Minibinder variants against HpxZ

The target is the oxalurate catabolism protein HpxZ.

Target sequence: MSCTDLPVQSPLAKRKNPMVHTEINAPEVLQEMQAAFFRYEKALVENDVHVLDELFWNSVHTLRYGVAENLYGYAAIAEFRASRPAPALNRELVNTTITTYGQSFATANTEFRREQVHGRQSQTWIRTPEGWRIVAAHVSLMPTAT

Starting binder sequence: NYISPDELRRRVRAADKAIKKGEDVFKELAFLFVYVKNKLEAGPGGPEAEDLREILFAILSLLSAMLN

Here is the predicted structure of the unmutated complex.
Amino acid sequence: MSCTDLPVQSPLAKRKNPMVHTEINAPEVLQEMQAAFFRYEKALVENDVHVLDELFWNSVHTLRYGVAENLYGYAAIAEFRASRPAPALNRELVNTTITTYGQSFATANTEFRREQVHGRQSQTWIRTPEGWRIVAAHVSLMPTAT
Amino acid sequence: NYISPDELRRRVRAADKAIKKGEDVFKELAFLFVYVKNKLEAGPGGPEAEDLREILFAILSLLSAMLN
Repeated sequence: MSCTDLPVQSPLAKRKNPMVHTEINAPEVLQEMQAAFFRYEKALVENDVHVLDELFWNSVHTLRYGVAENLYGYAAIAEFRASRPAPALNRELVNTTITTYGQSFATANTEFRREQVHGRQSQTWIRTPEGWRIVAAHVSLMPTAT
Repeated sequence: NYISPDELRRRVRAADKAIKKGEDVFKELAFLFVYVKNKLEAGPGGPEAEDLREILFAILSLLSAMLN
């Protein structure tokens, strides 16, 4: 392809960019992302801080909003994980939805329940040369039903 | 049964100590969470409401460590 053969697009025209490929839930990509998500969930239940720290992207731009804290940057997230005791974190996941967009972006969303506590979490993942990593996470609790 | 803010604080502090020993206190924290939340929703406000909001935040901080 030469430079003179590239079409010049109108500033107002809406068109698909042929260099962008956005296949949703490509089977092999989704399978890999699902494995990463459940590796994270297992580490969370077991309080495996090493795996939890591995699965967050080591960047100052990575962030996590917890039920009671806002953590900006990987260092803050890792410090939070290191300070946690090792109790059982068992919970039931409900309506887990993992979606990949193209080859390198995904969201993982789930509700969770334990006893009278009902909450949800959202995670934004990117695919790096070292595997899938979380770049943003949010956890919140639902109001009690009655 | 009524639980005073002082007793609620004591139970939250006891739960915190138990967590540091590796004990699973999730049932206790879930109970305290629901109790305090229901009292705040039903109560008229004032100084007790401020105490209960403080206690709720402490409960949430412990639950957060156990939920994510």

All structures and binding effects here are model predictions, so experiments might show something different.

Step 1. What happens when the starting binder takes Gly22Tyr in a loop and Met66Gln in helix 3? Result: Predicted affinity falls sharply, and the start remains the running best. Gly22 has no stable target contact, while Met66 rests against target Pro87. The variant cannot be placed reliably on the target. A polar glutamine may suit the proline ring poorly, or the loop may need glycine's flexibility.

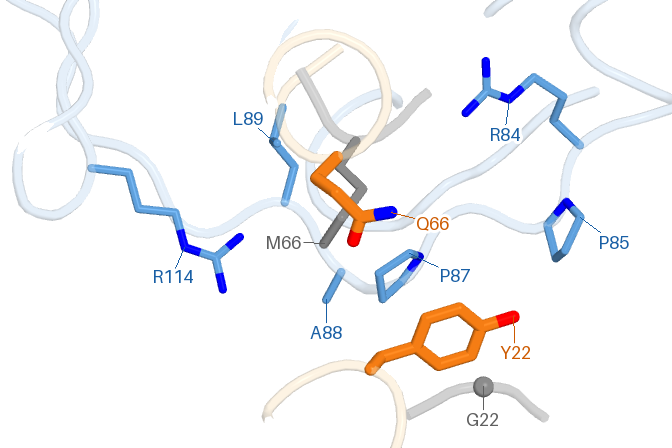
Met66Gln and Gly22Tyr with target Arg84, Pro87, Leu89 and Arg114; old side chains are gray, new ones orange and target residues blue. In every panel, a dashed line is a polar contact in that particular model; some don't hold up in repeat predictions, and the text doesn't count them.

Step 2. How does the binder respond to Lys20Gln in helix 1 and Ala65Thr in helix 3? Result: The pair is predicted to be neutral and is not kept. Position 20 makes no lasting contact with either side chain. Ala65 lies against target Arg84, whereas Thr65 forms a backbone hydrogen bond to it and touches target Pro85. Losses elsewhere, including binder Ser64's hydrogen bond to the target Val67 backbone, may offset these gains.

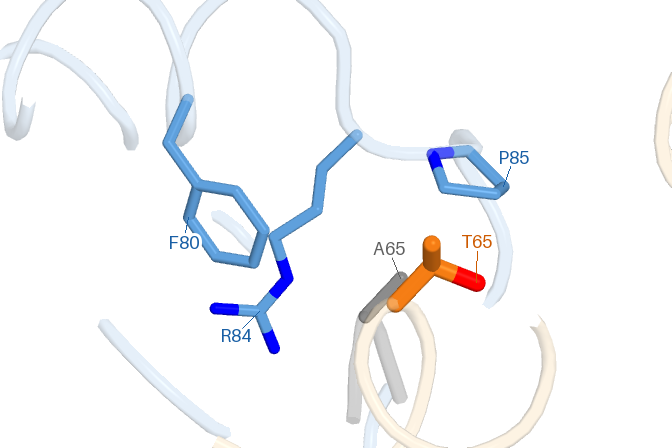
Ala65Thr beside target Phe80, Arg84 and Pro85.

Step 3. What follows from Phe26Asn and Ala30Gln, both in helix 2? Result: Together they are predicted to be strongly deleterious and are dropped. Phe26 sits against target Arg114, Glu115 and Val117, and Ala30 grazes the same stretch. No dependable binding mode emerges for the variant. Asparagine probably cannot replace the ring's broad nonpolar surface, though glutamine could also crowd the site.

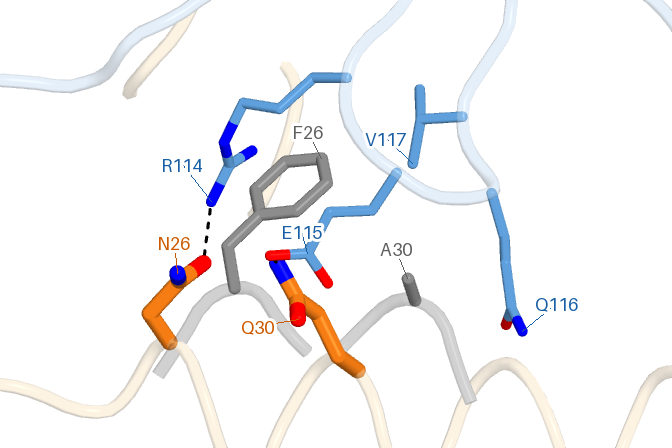
Phe26Asn and Ala30Gln with target Arg114, Glu115, Gln116 and Val117.

Step 4. What do Phe26Tyr in helix 2 and Ser64Ile in helix 3 do together? Result: Predicted affinity decreases greatly, so the running best stands. Ser64 hydrogen-bonds to target Glu69 and the backbone of target Val67, which an isoleucine side chain cannot do. Tyrosine keeps the ring at position 26 but adds a hydroxyl. The variant's placement is uncertain, and either change could be responsible.

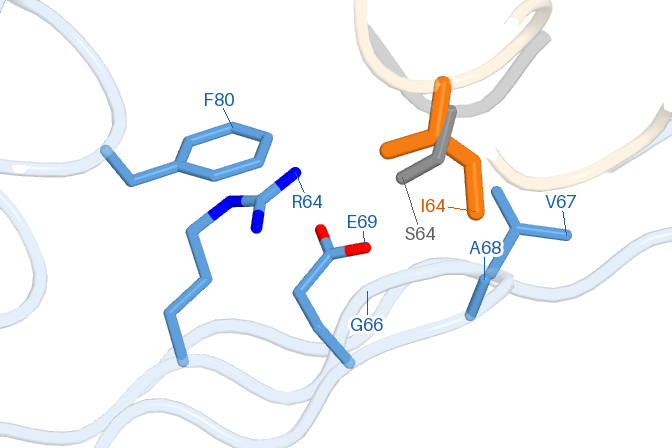
Ser64Ile, with the variant laid onto the earlier design's pose, near target Arg64, Val67 and Glu69.

Step 5. How does the design fare with Val34Asp in helix 2 and Ala65Glu in helix 3? Result: Predicted affinity is about the same, and neither change is retained. At position 34, a hydrogen bond to target Gln116 replaces packing against it, and position 65 likewise trades packing for a backbone hydrogen bond to target Arg84. Binder Lys27 gains a salt bridge with target Glu115, but binder Ser64 loses its hydrogen bonds, so gains and losses may cancel.

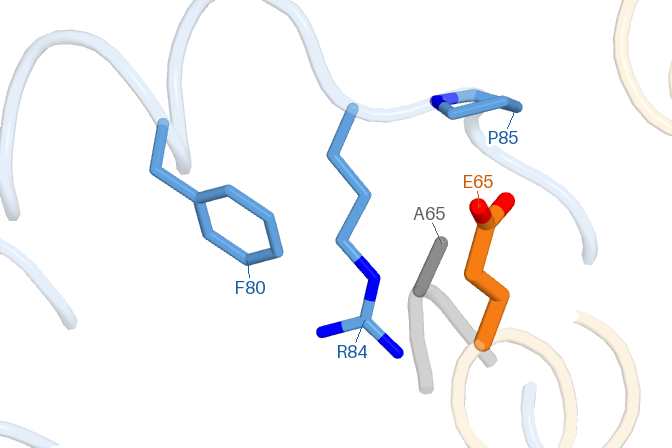
Ala65Glu near target Phe80, Arg84 and Pro85.

Step 6. What is the effect of Glu41Arg alone, a charge reversal in helix 2? Result: It is predicted to be neutral, and the start stays the running best. Glu41 has no regular partner on the target. Arg41 hydrogen-bonds to the backbone of target Thr144 and Ala145 and leans on target Thr146. These residues form the end of the target chain, which may be too mobile for such contacts to add much.

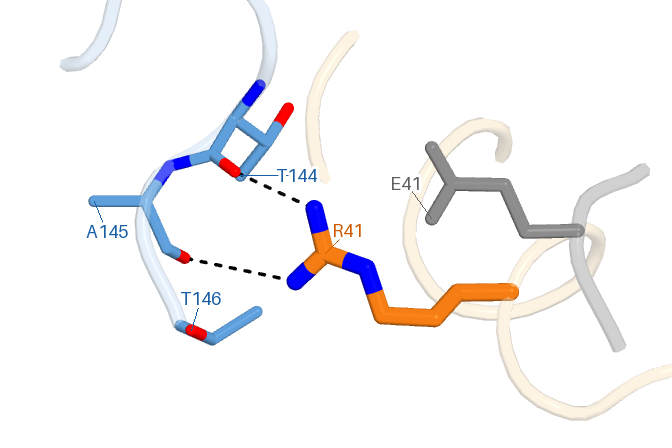
Glu41Arg with target Thr144, Ala145 and Thr146.

Step 7. What comes of pairing Lys37Leu in helix 2 with Ser64Leu? Result: Predicted affinity falls, and the pair is set aside. Lys37 only brushes target Pro143 and Thr144, whereas Ser64 hydrogen-bonds to the target loop carrying Val67 and Glu69. The new contacts cannot be read with confidence. Losing the small polar serine is a plausible cause, as in step 4, but neither step isolates it.

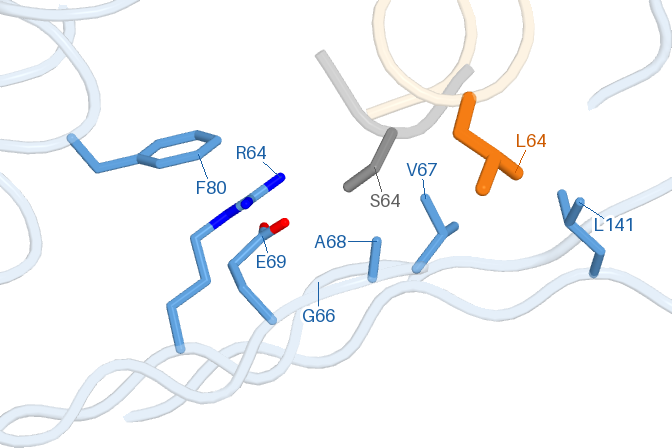
Ser64Leu among target Arg64, Val67, Glu69 and Phe80.

Step 8. How do Met66Val and Leu67Arg, near the binder's C-terminus, affect binding? Result: The combination is predicted to be highly deleterious and is discarded. Met66 contacts target Pro87, while Leu67 nestles against target Phe112 and makes a backbone hydrogen bond to target Arg91. The variant yields no trustworthy complex. Arginine would bring positive charge to a nonpolar contact flanked by target arginines, a likely mismatch, though valine may contribute too.

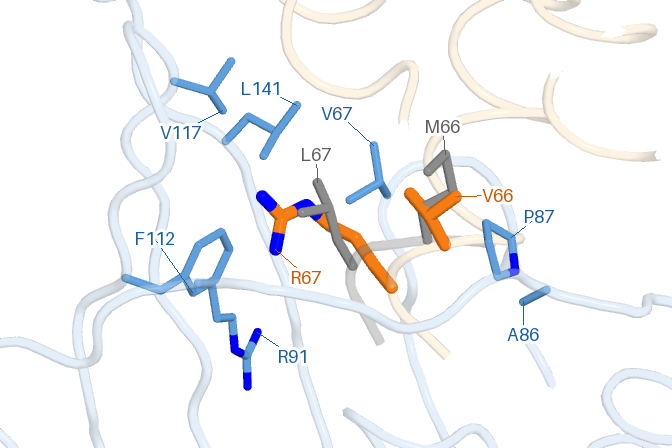
Leu67Arg and Met66Val with target Pro87, Arg91, Phe112 and Val117.

Step 9. What does Phe26Asp do by itself? Result: Predicted affinity decreases, so Phe26 stays. Its ring covers target Arg114, Glu115 and Val117, while the aspartate variant has no well-defined position on the target. Although an acid might pair with the arginine, this single change suggests that the patch prefers a large nonpolar surface. The target's glutamate may also repel the new charge.

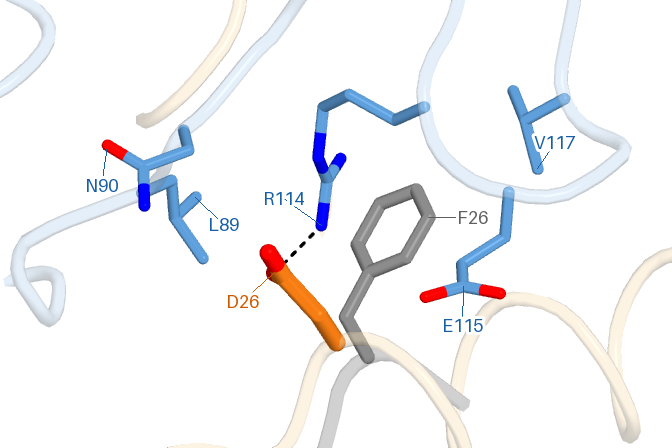
Phe26Asp near target Leu89, Arg114, Glu115 and Val117.

Step 10. What happens with Lys27Ser in helix 2 and Leu67Ala in the tail? Result: Predicted affinity falls steeply, and the running best is unchanged. Lys27 lies along target Glu115, and Leu67 against target Phe112. With both shortened, the binder's placement becomes unreliable. Together with step 8, this hints that position 67 needs nonpolar bulk, although a second change accompanies it each time.

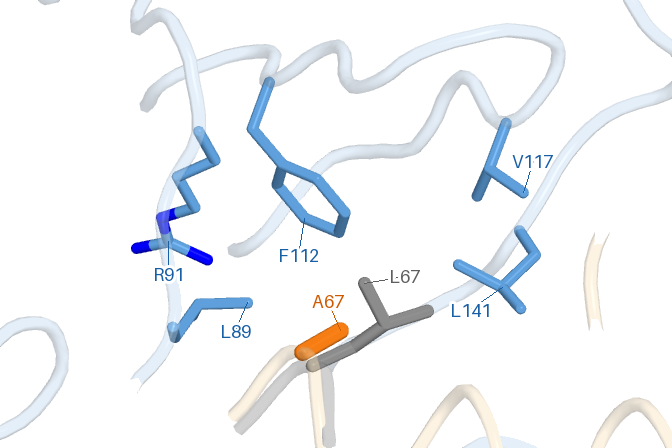
Leu67Ala with target Leu89, Arg91, Phe112 and Val117.

Step 11. What is the effect of Asn68Gly at the binder's C-terminus? Result: The change is predicted to be beneficial, and this variant becomes the running best. Asn68 hydrogen-bonds to target Arg64, presses against it and target Val139, and makes a backbone hydrogen bond to target Arg81. Gly68 keeps that backbone bond and adds one to target Tyr40, while binder Ser64 loses its bond to the target Val67 backbone. Having no side chain may let the terminus settle more comfortably, outweighing the lost contacts.

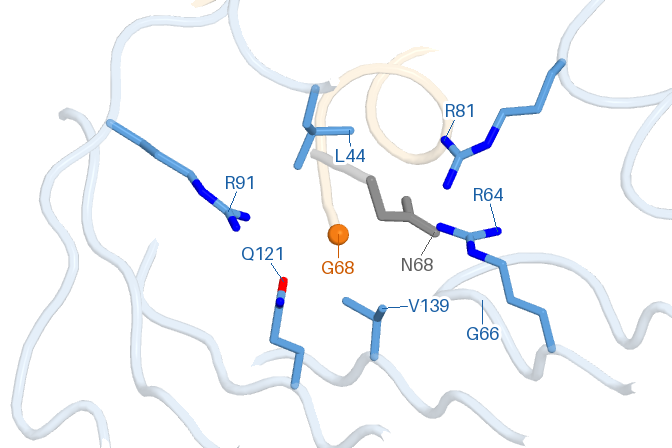
Asn68Gly among target Arg64, Arg81, Arg91 and Val139.

Step 12. With Gly68 in place, what does the loop change Glu23Arg do? Result: Predicted affinity holds about level, and the change is not adopted. Glutamate and arginine alike only skim target Pro87. The position probably lies too far toward the edge of the interface for its charge to matter much.

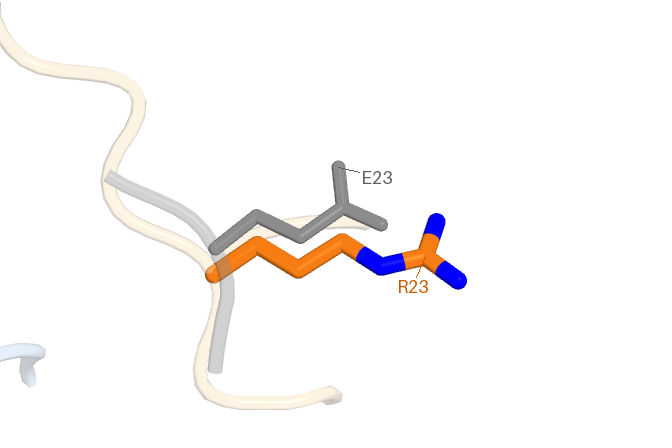
Glu23Arg, with no target residue close enough to be drawn.

Step 13. How does the running best respond to Glu23Ala and Val34Lys? Result: The pair is predicted to be deleterious and is left behind. Position 23 stays in faint contact with target Pro87, and position 34 with target Gln116 and the target's tail. Binder Lys27, however, stops packing against target Glu115. That loss may contribute, but the contacts at the changed positions do not explain the outcome.

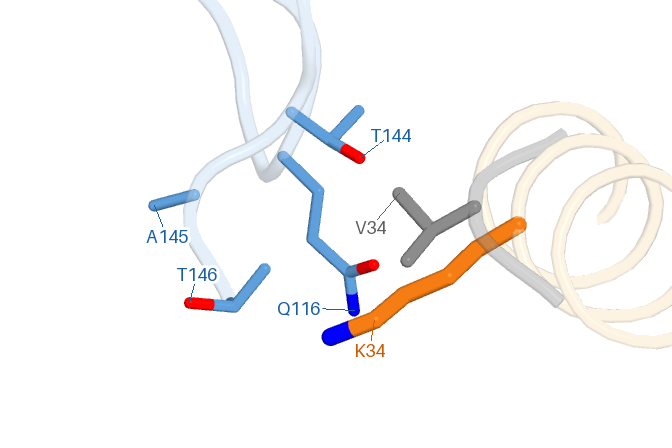
Val34Lys near target Gln116, Thr144, Ala145 and Thr146.

Step 14. What follows from Phe33Leu and Glu41Arg, both in helix 2? Result: Predicted affinity rises, and both changes join Gly68 in the running best. Phe33 rests on target Leu141, whereas Leu33 only lightly touches it and target Val117. Arg41 just reaches target Thr144 and Thr146, and binder Val34 now packs against target Gln116. Glu41Arg alone is neutral in step 6, but on a different background, so the gain may come from leucine or from the combination. These light contacts offer no clear explanation.

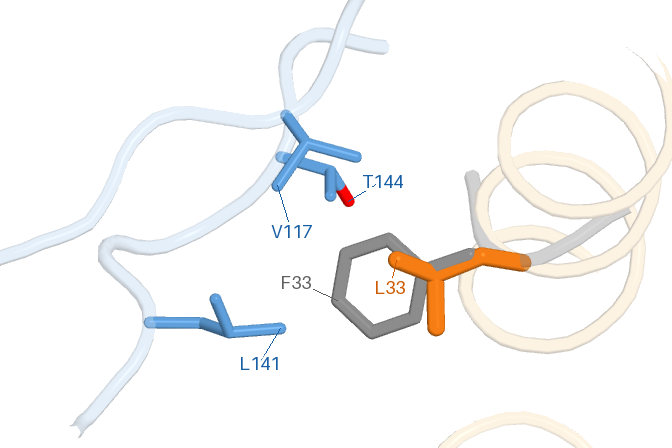
Phe33Leu beside target Val117, Leu141 and Thr144.

Step 15. What do Ser61Trp and Ser64Tyr do in helix 3? Result: Predicted affinity decreases sharply, so both serines stay. Ser61 makes a backbone hydrogen bond to target Arg84. Ser64 makes one to target Arg64 and also hydrogen-bonds to target Glu69. No convincing arrangement is found for the variant, perhaps because the large rings cannot fit where this helix runs close to the target.

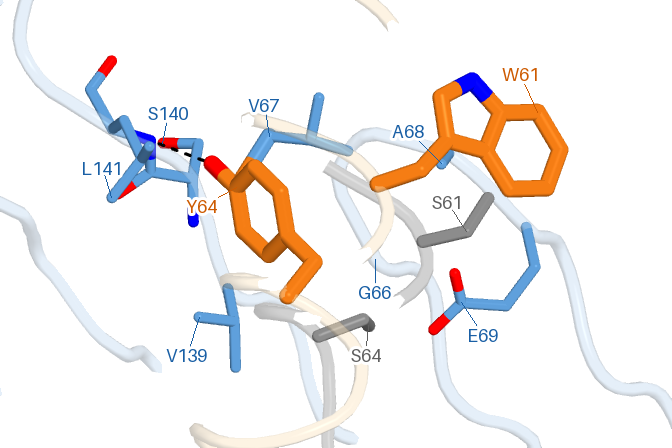
Ser64Tyr and Ser61Trp with target Val67, Glu69, Val139 and Leu141.

Step 16. How does Ile19Trp in helix 1 fare alongside Met66Val? Result: The changes are predicted to be deleterious and are not carried forward. Ile19 and Met66 both lie against target Pro87. Trp19 keeps that contact and extends to target Ala86, while Val66 meets target Leu89 instead. Short, branched valine may fit this target loop less well than flexible methionine, though tryptophan's bulk could also be costly.

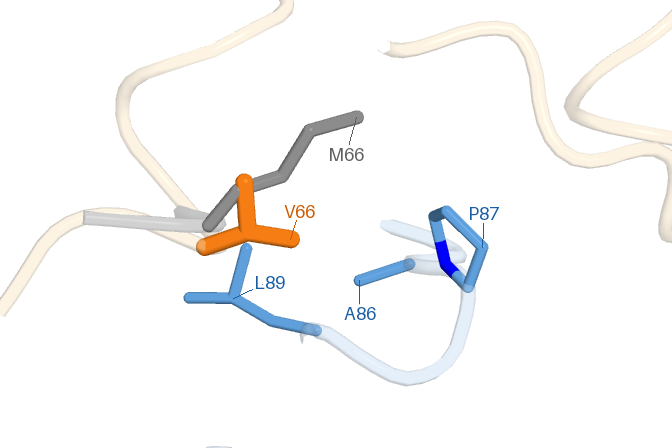
Met66Val near target Ala86, Pro87 and Leu89.

Step 17. What comes of Leu63Met and Ala65Pro in helix 3? Result: Predicted affinity increases, making this the new running best. Leu63 has no persistent target contact, and Met63 just grazes target Val117. Ala65 touches target Phe80 and has a backbone hydrogen bond to target Arg81, whereas Pro65 packs against target Phe80 and Arg84. Binder Ser64 loses its backbone bond to target Arg64. Proline often disrupts helices, but near the helix end its ring may add useful packing at little cost. Neither change is tested alone.

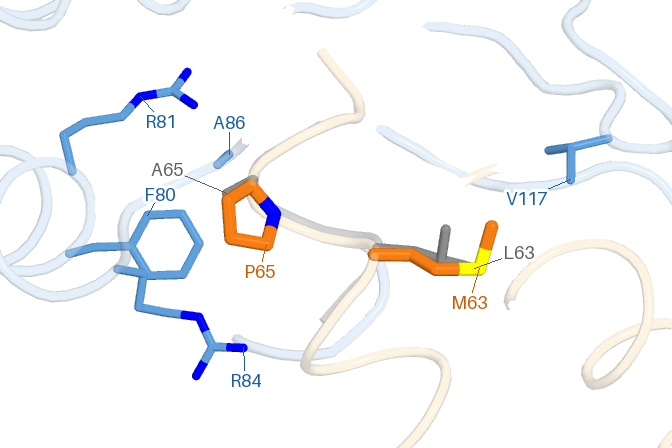
Ala65Pro and Leu63Met with target Phe80, Arg81, Arg84 and Val117.

Step 18. What does Ser64Leu do on its own? Result: It is predicted to be strongly deleterious, and Ser64 is retained. The serine hydrogen-bonds to target Glu69, while the leucine variant cannot be positioned with any certainty. This isolates the position shared by steps 4, 7 and 15. Every replacement tried is larger than serine, so crowding and loss of the hydrogen bond are both plausible causes.

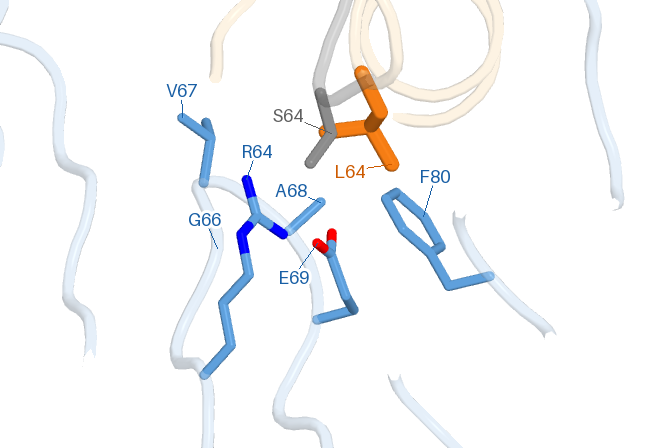
Ser64Leu beside target Arg64, Gly66, Val67 and Glu69.

Step 19. What happens when the loop change Asp24Trp accompanies Met66Val? Result: Predicted affinity falls, and the running best stands. Asp24 forms a salt bridge with target Arg114, and Met66 contacts target Pro87. Both replacements lean on target Leu89 instead. Binder Ala30 gains packing against target Glu115, and binder Pro65 a backbone hydrogen bond to target Arg81, but these apparently do not make up for the losses.

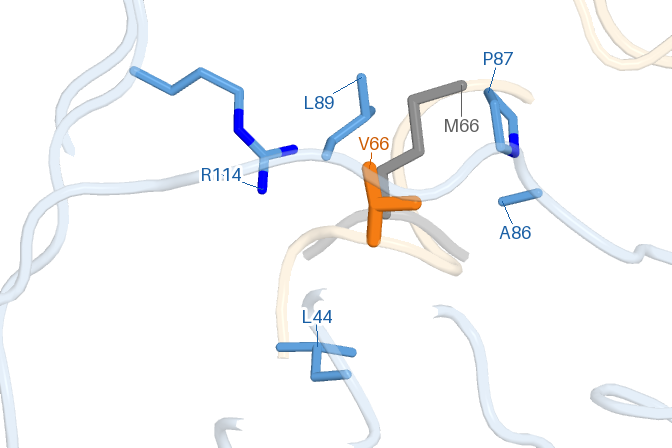
Met66Val with target Ala86, Pro87, Leu89 and Arg114.

The overall best is the design from step 17, which carries Phe33Leu, Glu41Arg, Leu63Met, Ala65Pro and Asn68Gly. Its predicted affinity is far higher than the start's, and its interface is modelled with confidence.

Final binder sequence: NYISPDELRRRVRAADKAIKKGEDVFKELAFLLVYVKNKLRAGPGGPEAEDLREILFAILSLMSPMLG

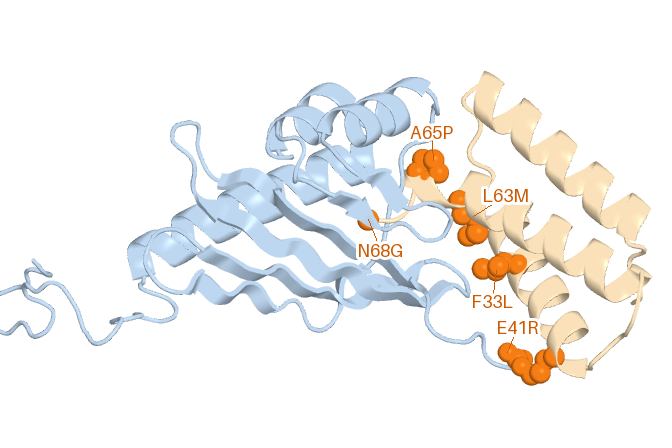
The whole final complex, with the target pale blue, the binder pale orange and the side chains that differ from the start as orange spheres.

Against HpxZ, the predictions favor a binder whose third helix and tail fit the target closely. The clearest preference is for a small polar serine at binder position 64, hydrogen-bonded to target Glu69. Glycine is favored over asparagine at position 68, where the backbone bonds to target Tyr40. Between them, paired changes point to nonpolar side chains: Pro65 against target Phe80 and Arg84, Met66 against target Pro87, and Leu67 against target Val67 and Phe112.

Around helix 2, the predictions favor an aromatic Phe26 over target Arg114, Glu115 and Val117. Beside it, the acidic binder Asp24 pairs with target Arg114 and the long binder Lys27 lies along target Glu115, though neither is changed alone. Binder Val34, Lys37 and Arg41 meet target Thr144 at the edge of the site. Leu33 is supported only together with Arg41, and Met63 only together with Pro65.

The predictions disfavor bulky residues at binder position 64 and small polar or acidic ones at 26. With less certainty, they also disfavor arginine or alanine at 67, valine or glutamine at 66, and giving up the salt bridge at 24. Extra hydrogen bonds at the edge of the interface do not by themselves raise predicted affinity.